# Substitutions in a minibinder against a GreA/GreB domain protein

The target is a transcription elongation factor GreA/GreB C-terminal domain-containing protein from Actinomycetes.

Target sequence: MSERQTPDADTKRRVVDALTERVREELAATQAKVDSEQAASELDPEDVVRADDQSQADDAGDLKPLLERSASRQQEILDAIEALDFSETDTARPGAVIGFDGDRYVLGVVADAFEVDGITYEGIAPDAPVAAAVDGLSAGDSFPIGTRTVRLDFVI

Starting binder, 89 residues: SSSRERFREKLEEFRERYEEVMEEIEEAREEGVDEEALEEVEEALNEAYDEAALRLYMGRVEDFREVEKQFEKALEEVLEELKEAEKEQ

Here is the predicted structure of the unmutated complex.
Amino acid sequence: MSERQTPDADTKRRVVDALTERVREELAATQAKVDSEQAASELDPEDVVRADDQSQADDAGDLKPLLERSASRQQEILDAIEALDFSETDTARPGAVIGFDGDRYVLGVVADAFEVDGITYEGIAPDAPVAAAVDGLSAGDSFPIGTRTVRLDFVI
Amino acid sequence: SSSRERFREKLEEFRERYEEVMEEIEEAREEGVDEEALEEVEEALNEAYDEAALRLYMGRVEDFREVEKQFEKALEEVLEELKEAEKEQ
Repeated sequence: MSERQTPDADTKRRVVDALTERVREELAATQAKVDSEQAASELDPEDVVRADDQSQADDAGDLKPLLERSASRQQEILDAIEALDFSETDTARPGAVIGFDGDRYVLGVVADAFEVDGITYEGIAPDAPVAAAVDGLSAGDSFPIGTRTVRLDFVI
Repeated sequence: SSSRERFREKLEEFRERYEEVMEEIEEAREEGVDEEALEEVEEALNEAYDEAALRLYMGRVEDFREVEKQFEKALEEVLEELKEAEKEQ
């Protein structure tokens, strides 16, 4: 039970699969909510005659554009994931999985923390400054943060 | 890109704030404030700056305002510690 084990290629494949499936599931759920809000906005006013019910129908109409924006962002994230090269690599670049300070990251992906085999991974957005700072570095190389010099634990 | 320029600008602002507080610590040292207490204040300052810099590196431009808010709150706590150290002299 060591959180400091270096991931291998099989683990990387599971990480990428888990990430992709989560985004697909989120998109599907968001799209289902879009479909549900569309149906609610088409309610016959005669069937919804009380003021409270009318207010809820108005709120449902306001929510659909927000959900559609969310679905669009999720689709963009999924498209970006599917365009990345997740083959193994000795140097950090978009599509690598890297570690530093005991934490694990997927480079080039917008993703909140997620678990694979009880270990937490998080995305590093392609436009995050750290993505540029680590680009081209290998395990054992270092980069500065604040007063510290931080060392890459692994790159795969 | 403009995101990299925004990052560099914000990181420079954080560095300037860090140096301003470090200068206050050095002034207290020159006035004879207890060295052990100042070392603790300096350690807290470095930790606040390192955390803020890390969050800036890991974040996106839209996150920078929240990172700055947390950094300034941490700096307020450091300055309160410095004032306590100066009183006990």

All structures and changes in binding described here are computed, not measured.

The binder rests mainly on its second helix. Its Y57 and M58 lie on a largely hydrophobic target surface that includes F100, Y105, I124, P129, V130 and I145, while its Y49 and D50 meet the target's G146–T147 loop. Its first helix contributes F7 and Y18. Each variant is compared with the parent sequence, the best design so far.

## Variant 1

Problem: How does binding shift, if at all, with F to E at position 7?

Solution: No real shift is predicted, so the parent stays. In the first helix, E7 lies against target P129 as F7 does. Binder R4 and L11 gain contact with target D127 and P129 respectively, perhaps offsetting the lost ring, while binder A53 leaves target I145.

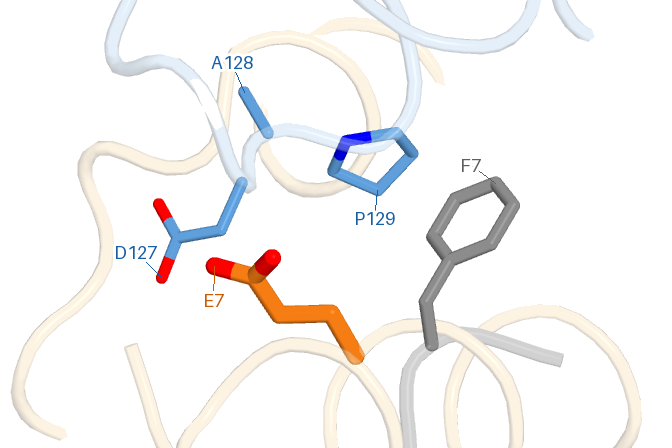
F to E at position 7 near target D127, A128 and P129, with the old side chain gray, the new orange and the target blue. Here and below, any dashes link polar atoms that lie close in one sampled model; the text goes by what most predictions agree on, which may be fewer bonds.

## Variant 2

Problem: Is M to I at position 58 worth making?

Solution: Probably not; binding is predicted to fall. From the second helix, M58 reaches target F100, Y105, I124 and V130. The shorter, branched isoleucine keeps only Y105 and V130. Binder L54 picks up F100, apparently without compensating.

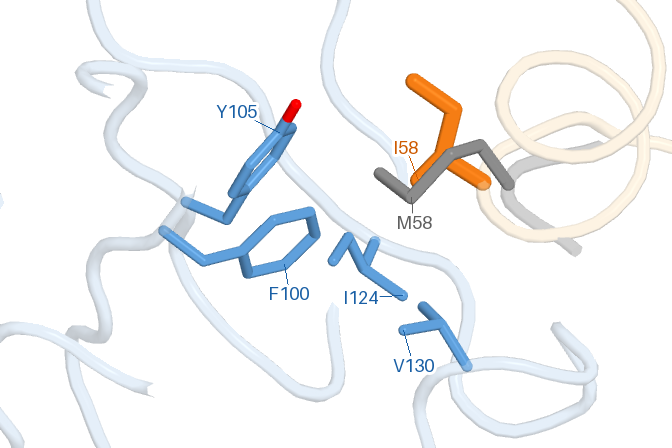
M to I at position 58, with target F100, Y105, I124 and V130.

## Variant 3

Problem: Would D to P at position 50 help or hurt the interaction?

Solution: It is predicted to hurt badly, leaving no reliable bound arrangement. D50 hydrogen-bonds to the backbone and side chain of target T147 and lies against R148. Proline cannot make those bonds and may also distort the second helix.

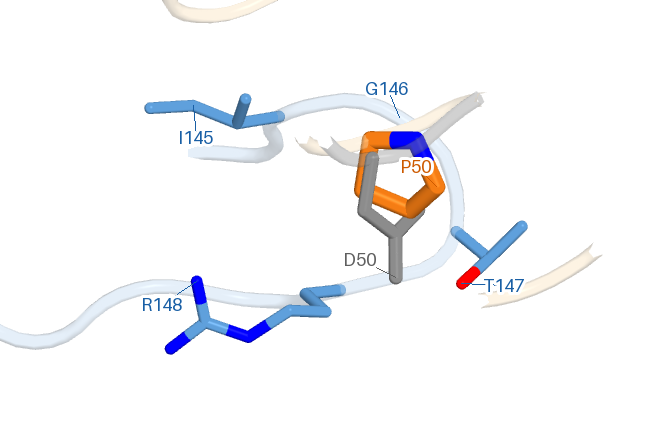
D to P at position 50, laid onto the earlier pose, with target I145 through R148.

## Variant 4

Problem: What does N to G at position 46 do to affinity?

Solution: It reduces predicted affinity. Both residues only graze target T147, so contacts do not explain the loss. Glycine's flexibility may loosen the second helix.

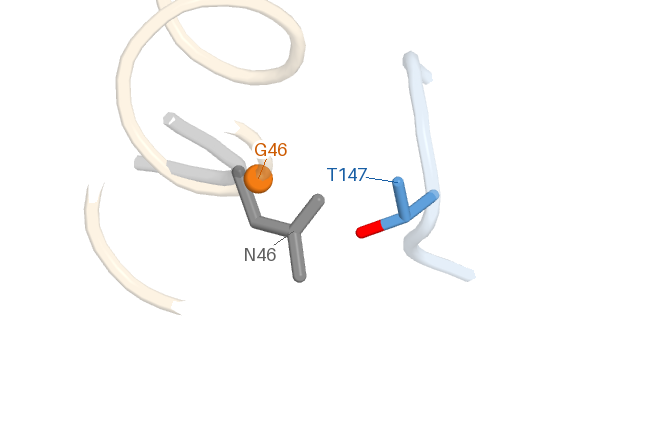
N to G at position 46, with target T147.

## Variant 5

Problem: Which binds more strongly, the parent or the variant with Y to T at position 49?

Solution: The parent, by a wide predicted margin. Y49 lies against target G146 and T147, whereas the variant finds no dependable placement. Glycine leaves the loop backbone exposed, which probably suits a broad ring better than a small side chain.

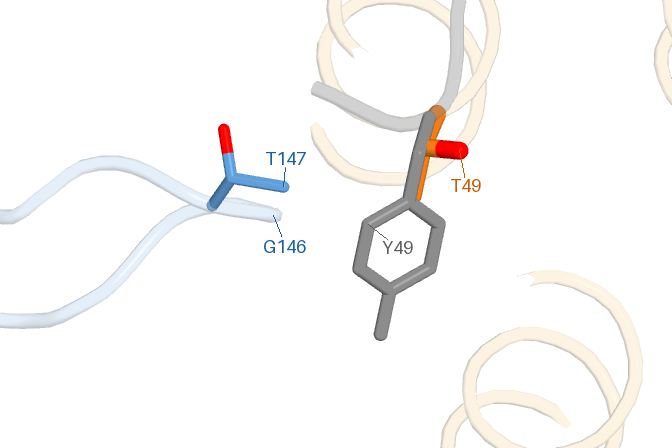
Y to T at position 49, with target G146 and T147.

## Variant 6

Problem: In brief, what is the binding consequence of Y to H at position 49?

Solution: A steep predicted decline. The complex becomes uncertain, so a ring alone seems insufficient. Histidine is smaller than tyrosine and may cover target G146 and T147 poorly.

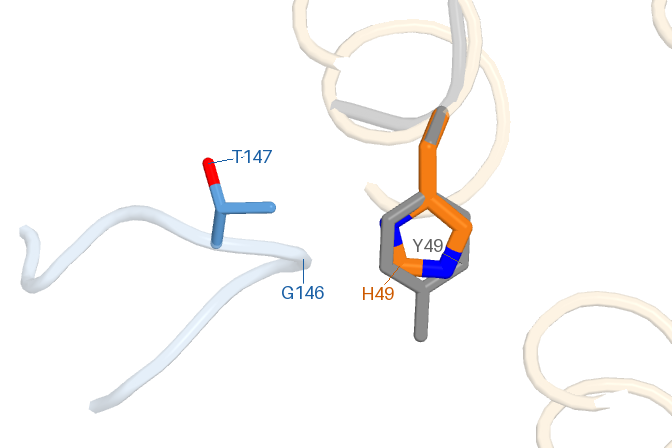
Y to H at position 49, laid onto the earlier pose, with target G146 and T147.

## Variant 7

Problem: Does binding shift with M to A at position 58?

Solution: It shifts sharply downward in the prediction, and no convincing complex emerges. Alanine's methyl group is probably too short to fill the hydrophobic patch that methionine occupies.

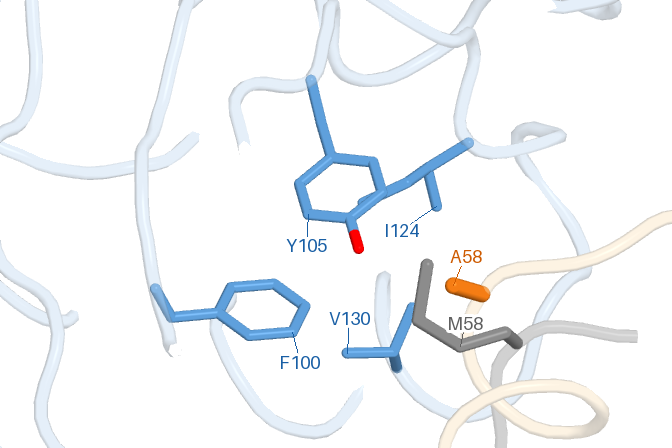
M to A at position 58, with target F100, Y105, I124 and V130.

## Variant 8

Problem: Is M to E at position 58 worthwhile?

Solution: Probably not; a large loss of binding is predicted, with no trustworthy placement. Glutamate has roughly methionine's reach, but burying its charge against target F100, I124 and V130 is likely costly.

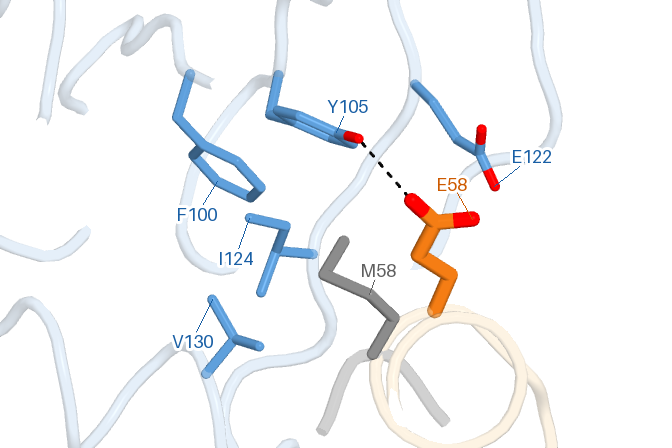
M to E at position 58, with target F100, Y105, E122, I124 and V130.

## Variant 9

Problem: Does Y to L at position 18 help or hurt?

Solution: It hurts greatly, as modelled. Y18 reaches from the first helix to target T147, while the leucine variant has no well-defined docking. The shorter side chain may fail to span that gap.

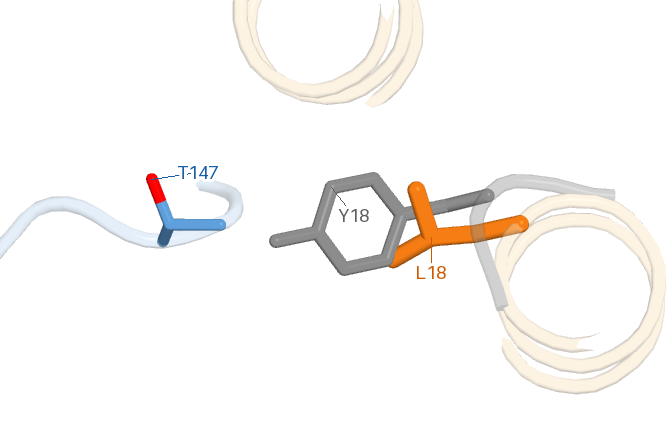
Y to L at position 18, with target T147.

## Variant 10

Problem: How does L to R at position 56 affect affinity?

Solution: Predicted affinity drops steeply, and the bound arrangement becomes doubtful. L56 only brushes target P129, which explains little. A charged residue here may disturb the binder's own packing beside Y57.

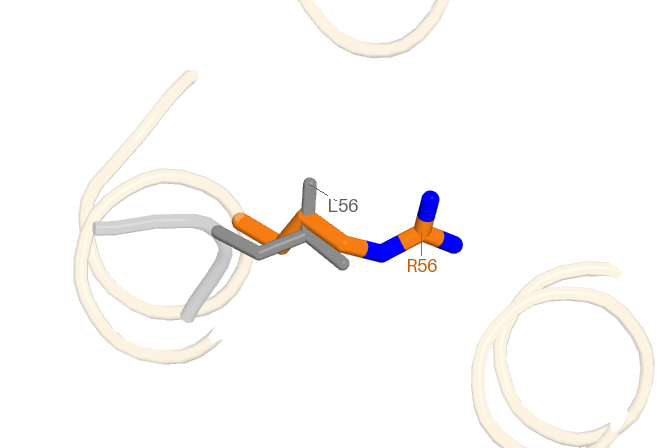
L to R at position 56, with no target residue close enough to be drawn.

## Variant 11

Problem: How does R to K at position 60 rank against the parent?

Solution: The variant is predicted to bind more strongly and becomes the parent sequence. R60, in the loop after the second helix, touches target A125 and forms a salt bridge with D127. K60 keeps the positive charge but holds no consistent target contact here, so contacts do not account for the gain.

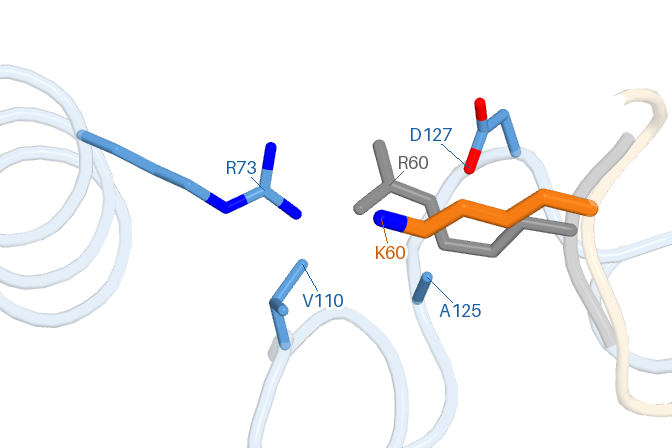
R to K at position 60, with target R73, V110, A125 and D127.

## Variant 12

Problem: What follows for binding from F to L at position 7?

Solution: A large predicted decline from the K60 parent. Leucine still meets target P129. An aromatic face may suit proline better, but glutamate's tolerance in the earlier parent makes that explanation incomplete.

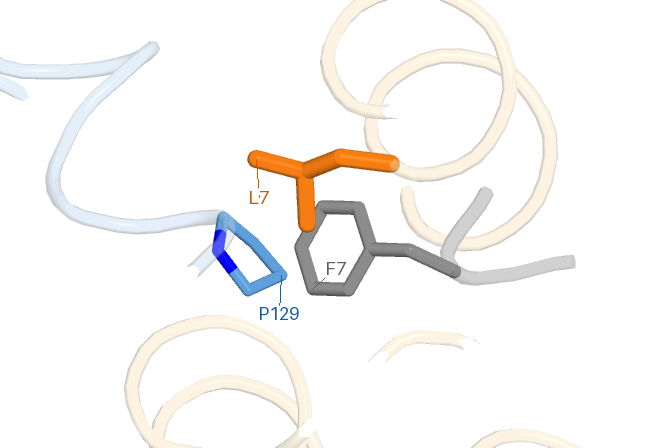
F to L at position 7, with target P129.

## Variant 13

Problem: With K60 present, how does M to E at position 58 shift binding?

Solution: Far downward again, in the prediction, with no settled complex. The hydrophobic patch that accommodates methionine still appears inhospitable to a charge.

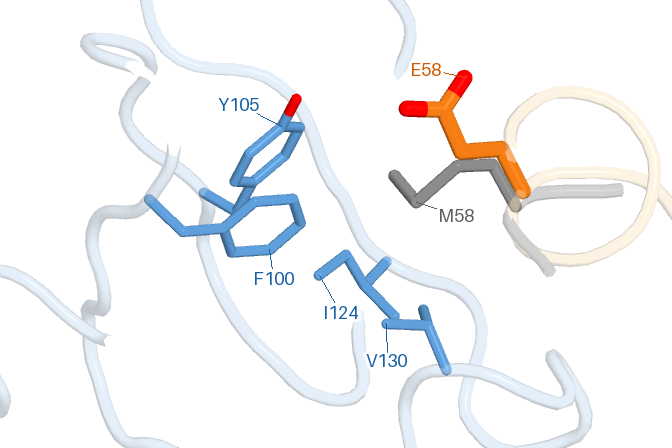
M to E at position 58, laid onto the earlier pose, with target F100, Y105, I124 and V130.

## Variant 14

Problem: Is M to I at position 58 worth making in this parent?

Solution: Probably not; weaker binding is expected. Isoleucine again retains target Y105 and V130 but loses F100 and I124. Its milder penalty, compared with alanine or glutamate, suggests that partial hydrophobic filling has some value.

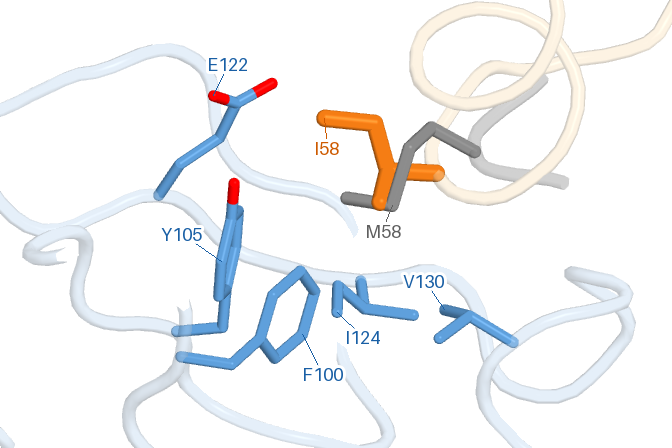
M to I at position 58, with target F100, Y105, E122, I124 and V130.

## Variant 15

Problem: Would F to Q at position 7 help or hurt?

Solution: It is predicted to hurt severely, although glutamine keeps contact with target P129. The contacts leave unclear why the similarly shaped glutamate is tolerated, though that comparison uses the R60 parent.

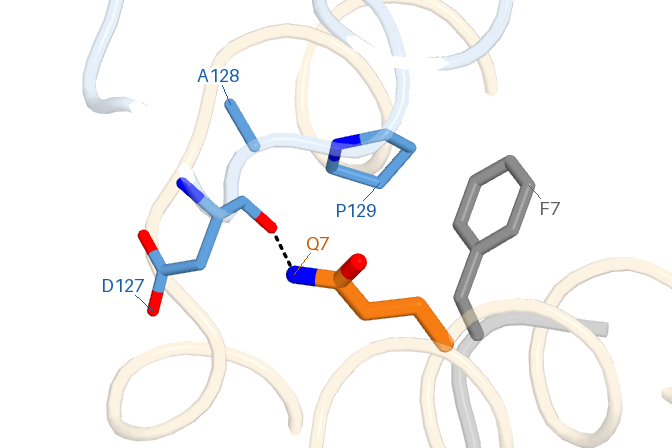
F to Q at position 7, with target D127, A128 and P129.

## Variant 16

Problem: What happens to affinity with Y to N at position 49?

Solution: Computed affinity falls sharply. Asparagine only skims target G146 and T147, and binder N46 and D50 lose their packing against T147. With the threonine and histidine results, this suggests that tyrosine's bulk helps seat this whole stretch of helix.

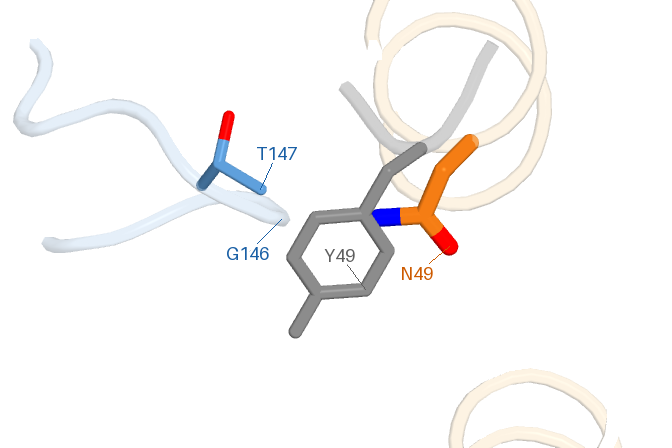
Y to N at position 49, with target G146 and T147.

## Variant 17

Problem: Which binds more strongly, the parent or the variant with S to R at position 3?

Solution: The variant appears stronger in the prediction, and the substitution is kept. S3, early in the first helix, has no lasting target contact. The long, positive R3 forms a salt bridge with target D127, R60's former partner, which plausibly explains the gain.

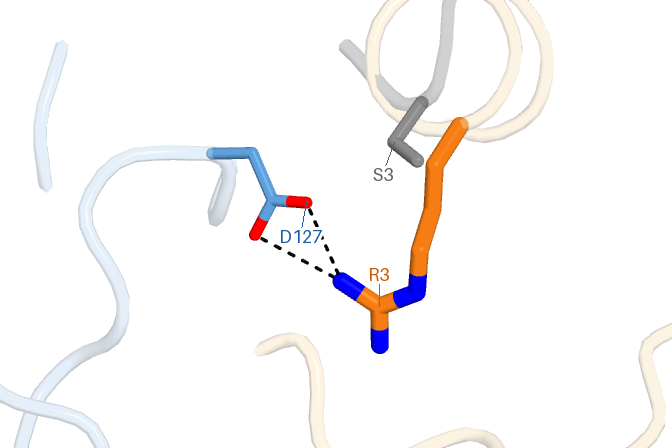
S to R at position 3, with the old binder laid onto the new pose and target D127 drawn.

## What this target wants from a binder

The best design combines R to K at position 60 with S to R at position 3. It is predicted to bind far better than the start, with a confidently modelled interface.

Final sequence: SSRRERFREKLEEFRERYEEVMEEIEEAREEGVDEEALEEVEEALNEAYDEAALRLYMGKVEDFREVEKQFEKALEEVLEELKEAEKEQ

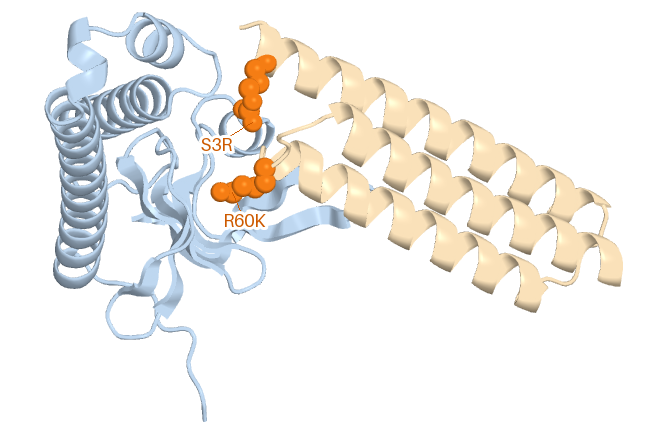
The whole final complex, with the target pale blue, the binder pale orange and the changed side chains as orange spheres.

The predictions favor a long, unbranched hydrophobic side chain, methionine, at binder position 58, facing target F100, Y105, I124 and V130. At the target's G146–T147 loop, they favor tyrosines at binder positions 18 and 49 and a hydrogen-bonding aspartate at 50. Binder Y57, never varied, lies against target P129, V130, A133 and I145 and hydrogen-bonds to the backbone of V130 and P144.

Around these positions, the predictions favor positive residues facing target acids: in the final model, binder R3 pairs with D127 and K60 with E122. Phenylalanine remains the safest choice at position 7, against target P129.

They disfavor shortening or charging position 58, shrinking either tested tyrosine, placing glycine at 46 or proline at 50, and putting arginine at 56, even though positions 46 and 56 hardly touch the target in the starting design.